Student: The target is a bacterial cupin domain-containing protein: MPSDNIPSNNSSNNKPSDHQVPHLLTASDIANLPEVTKLHFLNANVVRNTKSLSDLVGMKNLGIHLVRVESGKETTEFHFHEYEEEFIYIISGRGIAEIGDREIEVGAGDFMGFTAPSLPHGMRNPFAEDLVYLMGGERLDFDISEYPKKQKRNFRSHQQRQIVDFDNIATVT

The starting binder is a nanobody, numbered sequentially along its chain: QLQLVESGGGLVQAGGSMRLSCAASRNIIMYTKGWHRQAPGKQRELVAKIIFKEIKYADSVKGRFTISRDNTKNTVYLQMNSLKVEDTAVYYCAAKDIRDLNYYWGQGTQVTVSS

The predicted pose of the binder on its target:
Amino acid sequence: MPSDNIPSNNSSNNKPSDHQVPHLLTASDIANLPEVTKLHFLNANVVRNTKSLSDLVGMKNLGIHLVRVESGKETTEFHFHEYEEEFIYIISGRGIAEIGDREIEVGAGDFMGFTAPSLPHGMRNPFAEDLVYLMGGERLDFDISEYPKKQKRNFRSHQQRQIVDFDNIATVT
Amino acid sequence: QLQLVESGGGLVQAGGSMRLSCAASRNIIMYTKGWHRQAPGKQRELVAKIIFKEIKYADSVKGRFTISRDNTKNTVYLQMNSLKVEDTAVYYCAAKDIRDLNYYWGQGTQVTVSS
């Protein structure tokens, strides 16, 4: 979910690989990273065990994360963005993607690209195995995301998020 | 400009059934679609709303009323069963665009439930 694109502190580290190549994280490097469990403020069943790859190599304009979602958990709350595009590429496991009015089983090798705006989307893992995917999105200074099932709008300005119910927003024309 | 036109209202005996329809002038998949009602001397109240797979009902109509839609026909329906005299009201179709939050209303259709 692009709302997690705020850079984290860079870790100071020992570098256990045989050589260091700038910009590169090897599979072994990534396997040894600790996961950070990320929750969603609108949906307690969203639990993303996350490795923020883009931050570790110093990327600023894209947030790119390797995410593991356990059986029975969700990847995000059903939503769309007004400005930031995002994608998901599934590495292993299966999920049920909800896109607009449709539910679709997805699995390893599948790609989802979400325009800004798009139909609202979410995904859950009702299967026994872990769902593992690469996700990415833009890191714009400002974005709006809409949560139709919760009837809420989220405004993100830099690192600050503000939530309001749809019914409390007046459109001025 | 989205236009909404209700039909199907009228007079029905208590215990009876009635179906309201609302025709939209364009595709409404990205709209929270719903029905509100206003009884004489009362405030307009939500009856039911639908967006994608999410449906909500007022407590007073749960189990008796069913909202549905056909996005290919740009139409929203309200099936009203086991009608009570208290259900007498003008029923309004409403749609709220989830992108800009503009709200649109129909002209309303009278439903009268006689004892």
């Amino acid at each position: 979910m692009p709302s997690d694109n705020i850079p984290s502190n860079n870790s100071s580290n020992n570098k256990p690989s045989d050589h260091q190549v700038p910009h590169l994280l090897t599979a072994s490097d990534i396997a040894n990273l600790p996961e950070v469990t990320k929750l969603h403020f609108l949906n307690a069943n969203v639990v993303r065990n996350t490795k923020s790859l883009s931050d570790l190599v110093g990327m600023k304009n894209l947030g790119i994360h390797l995410v593991r979602v356990e059986s029975g958990k969700e990847t995000t709350e059903f939503h769309f963005h007004e400005y930031e595009e995002e994608f998901i590429y599934i590495i292993s496991g299966r999920g049920i993607a909800e896109i607009g009015d449709r539910e679709i089983e997805v699995g390893a090798g599948d790609f989802m690209g979400f325009t800004a705006p798009s139909l609202p989307h979410g995904m859950r893992n009702p299967f026994a195995e872990d769902l593992v995917y690469l996700m990415g999105g833009e890191r714009l200074d400002f974005d709006i995301s809409e949560y139709p099932k919760k009837q809420k709008r989220n405004f993100r300005s830099h690192q600050q998020r503000q939530i309001v119910d749809f019914d409390n927003i007046a459109t001025v024309t | 400009q989205l236009q909404l036109v209700e039909s199907g209202g009228g007079l029905v005996q208590a215990g009876g059934s009635m179906r309201l329809s609302c025709a939209a002038s364009r595709n409404i998949i990205m709209y929270t679609k719903g029905w509100h009602r206003q009884a004489p001397g009362k405030q307009r109240e939500l009856v039911a709303k639908i967006i994608f797979k999410e449906i909500k009902y007022a407590d007073s109509v749960k189990g008796r009323f069913t909202i549905s839609r056909d996005n290919t026909k740009n139409t929203v329906y309200l099936q009203m069963n086991s009608l009570k005299v208290e259900d007498t009201a003008v029923y309004y179709c409403a749609a709220k665009d989830i992108r800009d939050l503009n709200y649109y209303w129909g002209q309303g259709t009278q439903v009268t439930v006689s004892s």

Tutor: Every structure and outcome here is a computed prediction, not a laboratory measurement.

Student: Choose one label for the binder change E54V: beneficial, detrimental or neutral.

Tutor: Neutral, by prediction, so the parent sequence, our best so far, stays. In CDR2, Glu54 only grazes the target's Lys149, while valine rests against it. Binder Ile29 gains contact with target Leu119, but binder Thr32 loses its hydrogen bond to target Gln151, so the effects may cancel.

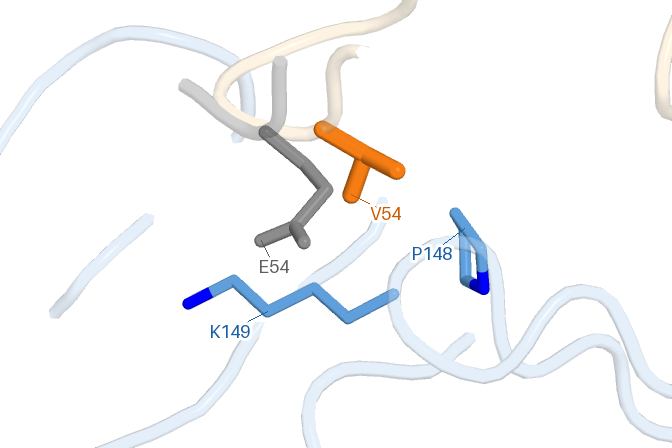
E54V near target Pro148 and Lys149, with the old side chain gray, the new one orange and target residues blue. The close-ups each come from a single predicted structure, whose polar contacts are dashed; the description keeps to bonds found in a majority of the models.

Student: Is complex formation favoured or disfavoured by L101V?

Tutor: Disfavoured, the prediction says. Leu101 in CDR3 lies against the target's Arg153, Phe166 and Ile169. With valine, the binder cannot be placed reliably; perhaps the shorter side chain fails to span this largely hydrophobic patch.

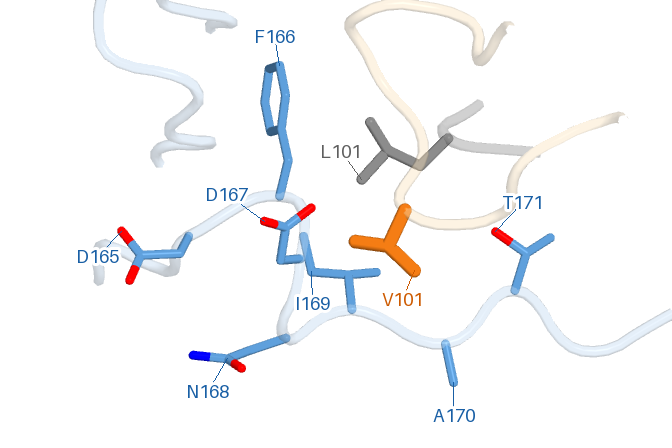
L101V laid onto the parent's pose, beside target residues Asp165 to Thr171.

Student: Would you expect L101R to destabilise the complex?

Tutor: Yes, the complex is likely destabilised. Again no dependable binding geometry emerges. Arginine has ample length, but its charge may suit neither the target's nonpolar Phe166 and Ile169 nor its positive Arg153.

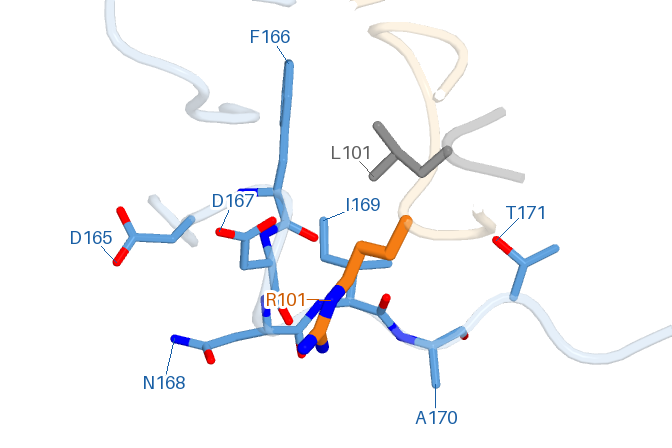
L101R superimposed on the parent's pose, with target Phe166, Asp167 and Ile169.

Student: How do you rate K53G for binding?

Tutor: Beneficial, most likely, and this variant becomes the parent sequence. Lys53 in CDR2 forms a salt bridge with target Glu103, whereas glycine makes no lasting contact. However, the binder's neighbouring Phe52 now reaches target Pro148. Glycine allows backbone angles that other residues resist, which may help that ring settle.

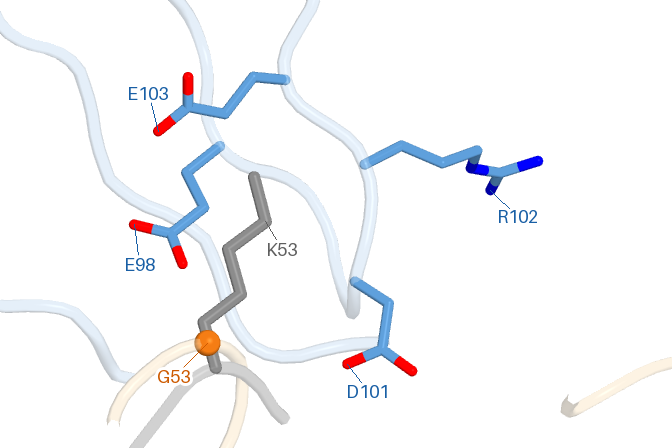
K53G with target Glu98, Asp101, Arg102 and Glu103.

Student: Which label fits I51L: beneficial, detrimental or neutral?

Tutor: Detrimental, as modelled. Ile51 in CDR2 touches target Pro148 and Gln151; leucine keeps the proline but trades Gln151 for Phe166. Meanwhile, binder Leu101 loses its own contact with target Phe166, so moving the side chain's branch point may disturb nearby packing.

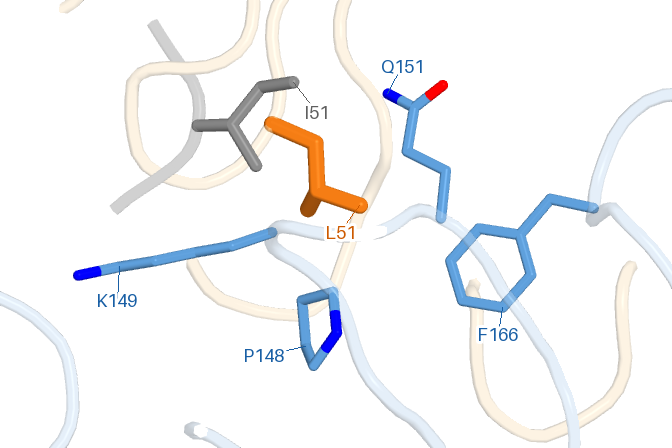
I51L among target Pro148, Lys149, Gln151 and Phe166.

Student: Does L101Q favour or disfavour complex formation?

Tutor: It is predicted to disfavour it. Glutamine meets the target's Phe166 and Ile169 just as leucine does in this parent, so the contacts alone don't explain it. A polar amide is plausibly a poorer partner for those hydrophobic side chains.

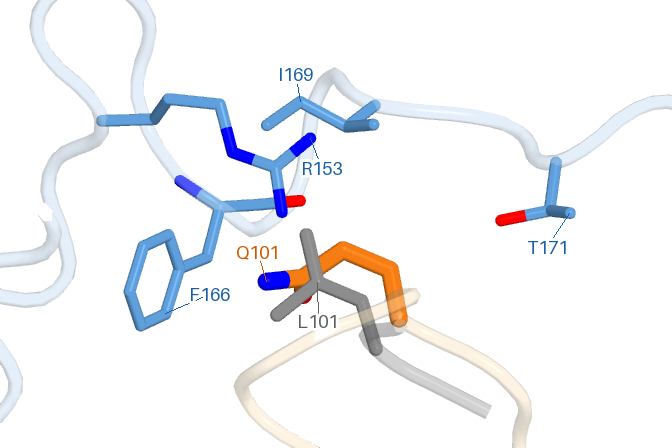
L101Q with target Arg153, Phe166, Ile169 and Thr171.

Student: Should I expect I55T to destabilise the complex?

Tutor: No, the complex is likely stabilised, and I55T joins K53G in the parent sequence. Neither residue at this CDR2 position holds a contact with the target. Elsewhere, binder Lys49 gains a salt bridge to target Asp167, and binder Leu101 regains target Arg153. The benefit appears indirect, perhaps through how the loop sits.

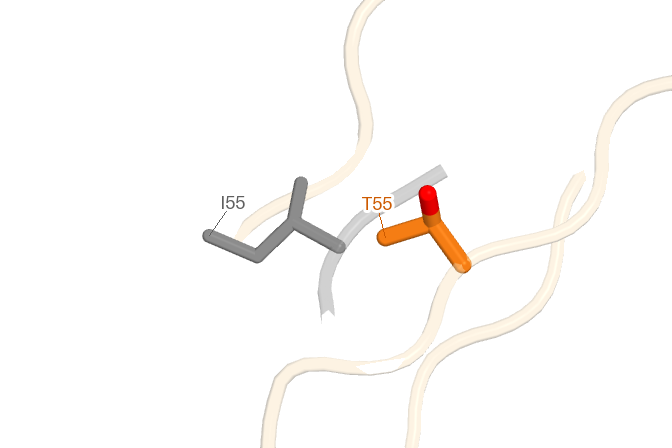
I55T, with no target residue near enough to be drawn.

Student: Rate E54Y as a change to binding.

Tutor: Harmful, most likely. Binder Glu54 now leans on target Lys149. Tyrosine keeps that contact and adds target Gln151, while binder Ile29 picks up target Leu119. These gains don't account for the decline, though the bulky ring may be awkward here. More contact need not mean a better design.

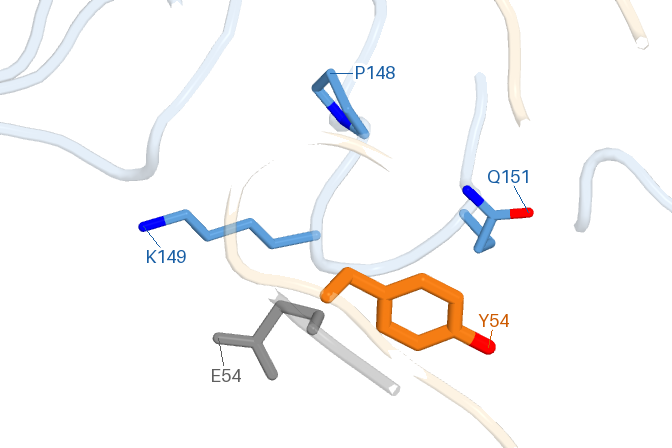
E54Y beside target Pro148, Lys149 and Gln151.

Student: Is R99G beneficial, detrimental or neutral?

Tutor: Strongly detrimental, by prediction. Arg99 in CDR3 lies against target Phe80 and makes a backbone hydrogen bond to target Arg153. The glycine variant has no trustworthy placement. Removing the side chain probably costs packing and may loosen the loop that presents that backbone.

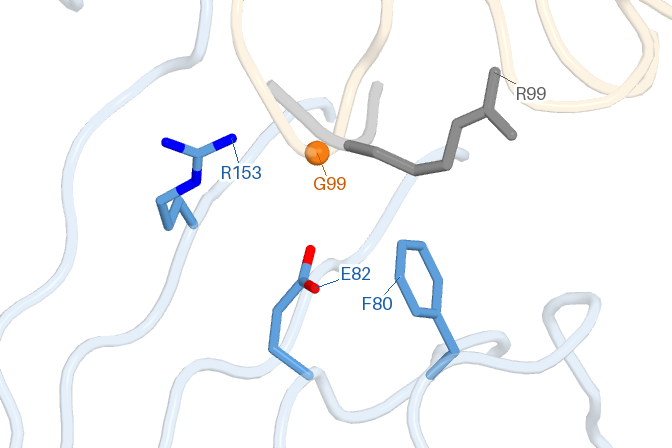
R99G with target Phe80, Glu82 and Arg153.

Student: On the current parent sequence, is complex formation favoured or disfavoured by E54V?

Tutor: Neither; predicted formation is about the same, and Glu54 stays. Both side chains touch target Lys149, and binder Ile29 gains target Gly100 and Leu119 without evident benefit. The negative charge at this position seems dispensable.

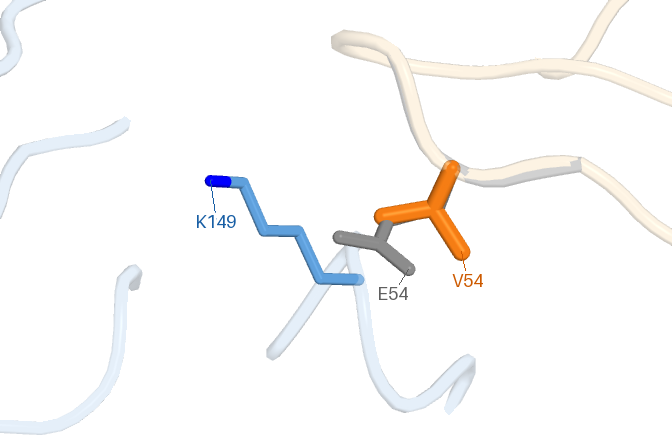
E54V next to target Lys149.

Student: And would I51L destabilise the complex on this parent?

Tutor: Yes, it likely does. Either residue touches target Pro148, but with leucine the binder's Thr32 and Lys96 lose their hydrogen bonds to target Gln151 and the Phe166 backbone, respectively. Binder Leu101 also leaves target Arg153, although binder Ile29 gains target Leu119. Again, a small difference in shape seems to spread across the interface.

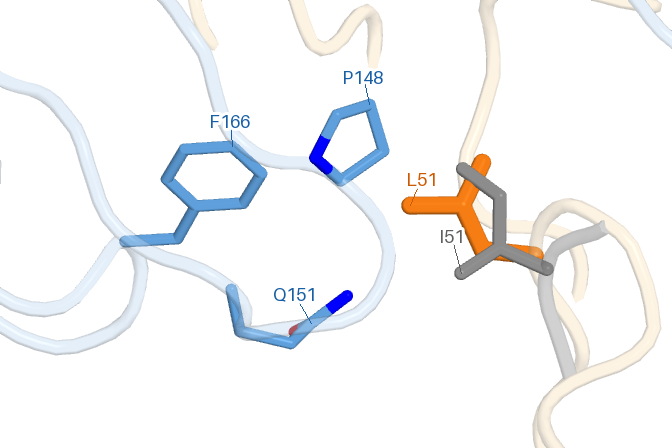
I51L with target Pro148, Gln151 and Phe166.

Student: What is your rating of F52L?

Tutor: Very harmful, most likely. Phe52 in CDR2 nestles among the target's Phe78, Gly100, Pro120 and Pro148, and with leucine the binding arrangement becomes uncertain. Aromatic rings pack well against prolines and other rings, so hydrophobicity without that broad, flat face is probably insufficient.

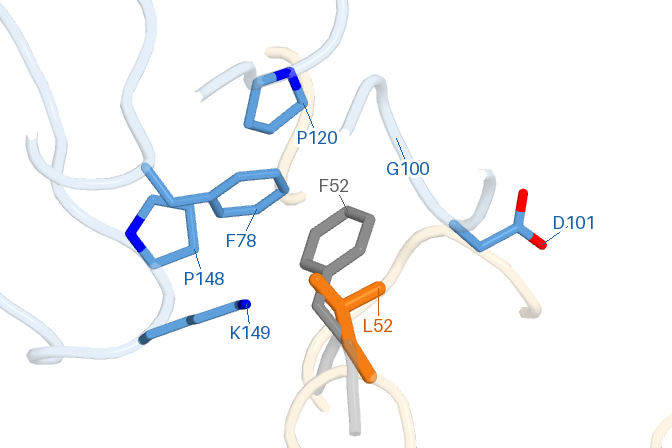
F52L amid target Phe78, Gly100, Pro120 and Pro148.

Student: Pick a label for L101S: beneficial, detrimental or neutral.

Tutor: Detrimental, by a large predicted margin. Serine gives up leucine's packing against target Arg153, Phe166 and Ile169. Instead it hydrogen bonds to target Ile169 and Thr171 and touches Ala170 and Thr171. Binder Ile98 gains a backbone hydrogen bond to target Arg153, and binder Arg99 a salt bridge to target Glu82. But binder Lys96 lets go of target Phe166 and Asp167, and binder Asp100 of target Thr171. The new polar contacts apparently cannot replace the arrangement around leucine.

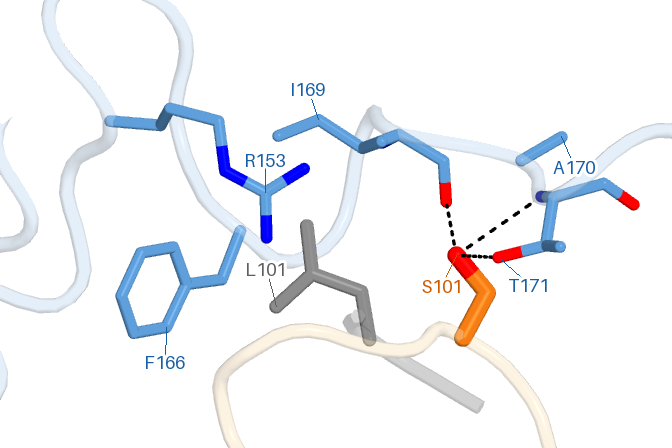
L101S with target Arg153, Phe166, Ile169, Ala170 and Thr171.

Student: Is the complex favoured or disfavoured by K96Y?

Tutor: Disfavoured, as computed. Lys96 in CDR3 hydrogen bonds to the target's Phe166 backbone and pairs with its Asp167. Tyrosine keeps the hydrogen bond and adds packing on that phenylalanine, but cannot form a salt bridge. Binder Lys49 also loses target Asp167, and binder Ile29 loses target Asp101. Positive charge seems useful here.

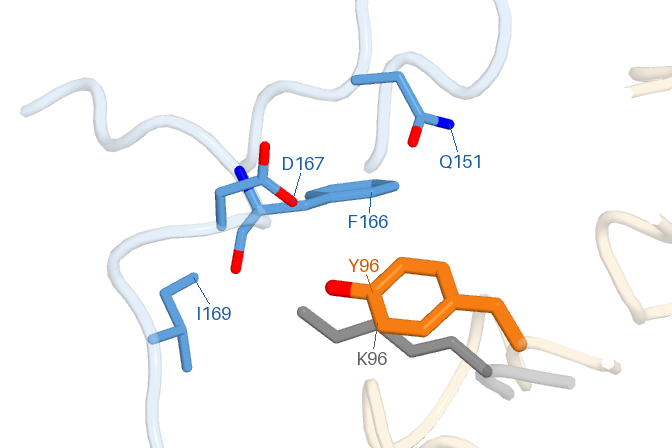
K96Y near target Gln151, Phe166, Asp167 and Ile169.

Student: Do you expect I51K to destabilise the complex?

Tutor: Yes, it is likely destabilised severely. Binder Ile51 sits against target Pro148, while the lysine variant finds no convincing fit. Burying a charge there would be costly, and since leucine also does worse, the site appears to prefer both isoleucine's shape and its nonpolar character.

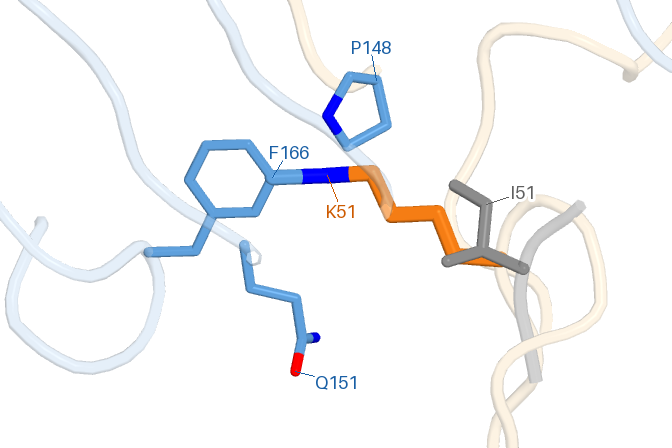
I51K beside target Pro148, Gln151 and Phe166.

Student: How does D100Y rate for binding?

Tutor: Beneficial, most likely, and it enters the parent sequence. Both residues at this CDR3 position make a backbone hydrogen bond to target Thr171, so the differences lie elsewhere. Binder Ile98 gains a backbone hydrogen bond to target Arg153, while the binder's Arg99 and Ile29 gain packing on target Glu82 and Leu119, respectively. Binder Lys96 loses its hydrogen bond to target Phe166, and binder Leu101 its contact with target Arg153. The loop may sit better overall.

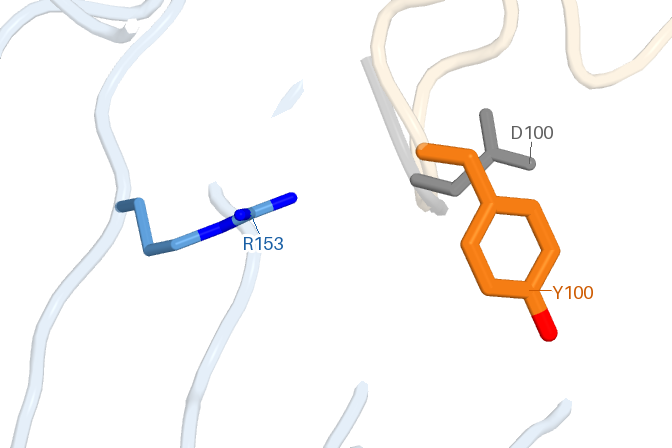
D100Y with target Arg153.

Student: Would you label M30Y beneficial, detrimental or neutral?

Tutor: Detrimental, according to the prediction. Met30 in CDR1 contacts target Phe80 and Pro120; tyrosine keeps the proline but exchanges Phe80 for Gly100 and Leu119. The binder's Thr32 and Ile98 gain packing on target Gln151 and Pro120, respectively. However, binder Ile29 loses target Leu119, and framework Arg69 and Asn71 lose their salt bridge and hydrogen bond to target Asp101. The rigid ring may fit less readily than flexible methionine.

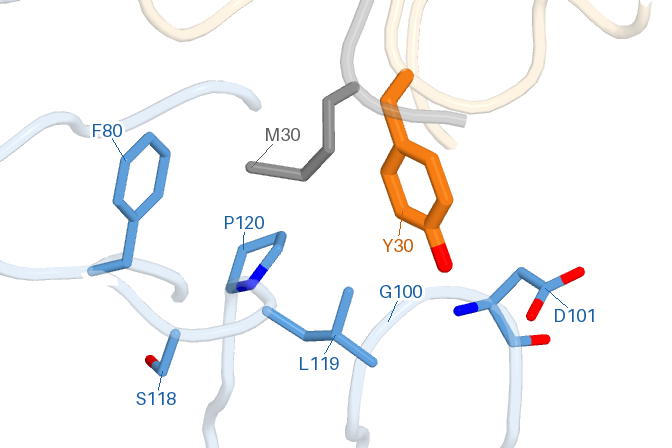
M30Y among target Phe80, Gly100, Asp101, Leu119 and Pro120.

Student: Which variant is best overall?

Tutor: The one carrying K53G, I55T and D100Y. It is predicted to bind far better than the starting design, with a confidently modelled interface. Its sequence is: QLQLVESGGGLVQAGGSMRLSCAASRNIIMYTKGWHRQAPGKQRELVAKIIFGETKYADSVKGRFTISRDNTKNTVYLQMNSLKVEDTAVYYCAAKDIRYLNYYWGQGTQVTVSS

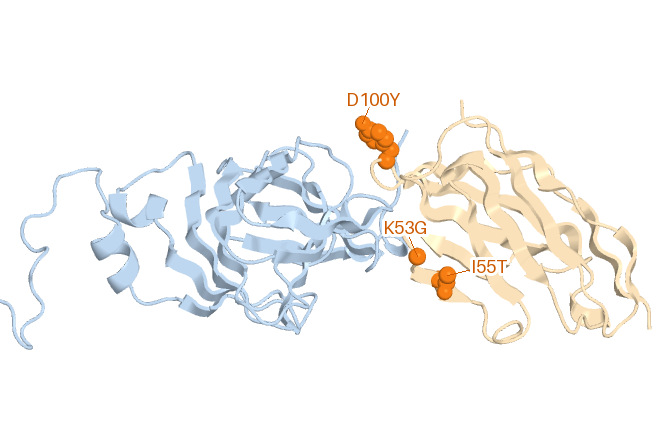
The whole final complex, with the target pale blue, the binder pale orange and the side chains that differ from the start as orange spheres.

Student: So what does this target want from a binder?

Tutor: The predictions favour well-fitted hydrophobic side chains. On the binder, that means aromatic Phe52 against target Phe78, Pro120 and Pro148; Ile51 against target Pro148; Leu101 against target Phe166 and Ile169; and flexible Met30 against target Phe80 and Pro120. Binder Ile98 also spans target Phe80, Pro148 and Phe166, though no variant tests it.

Around these, they favour positive side chains facing acidic ones: binder Lys96 at target Asp167, and binder Arg99 at target Glu82, where it also covers target Phe80. The binder's Lys49 and Arg69, both untested, pair with target Asp167 and Asp101, respectively. Gly53, Thr55 and Tyr100 are preferred in the binder's loops, apparently because they help other residues engage.

What the predictions advise against in the binder is shrinking Leu101 or making it polar or charged, replacing Ile51 with leucine or lysine, removing the ring of Phe52 or the side chain of Arg99, and putting tyrosine at positions 30, 54 or 96. Position 54 accepts glutamate or valine about equally.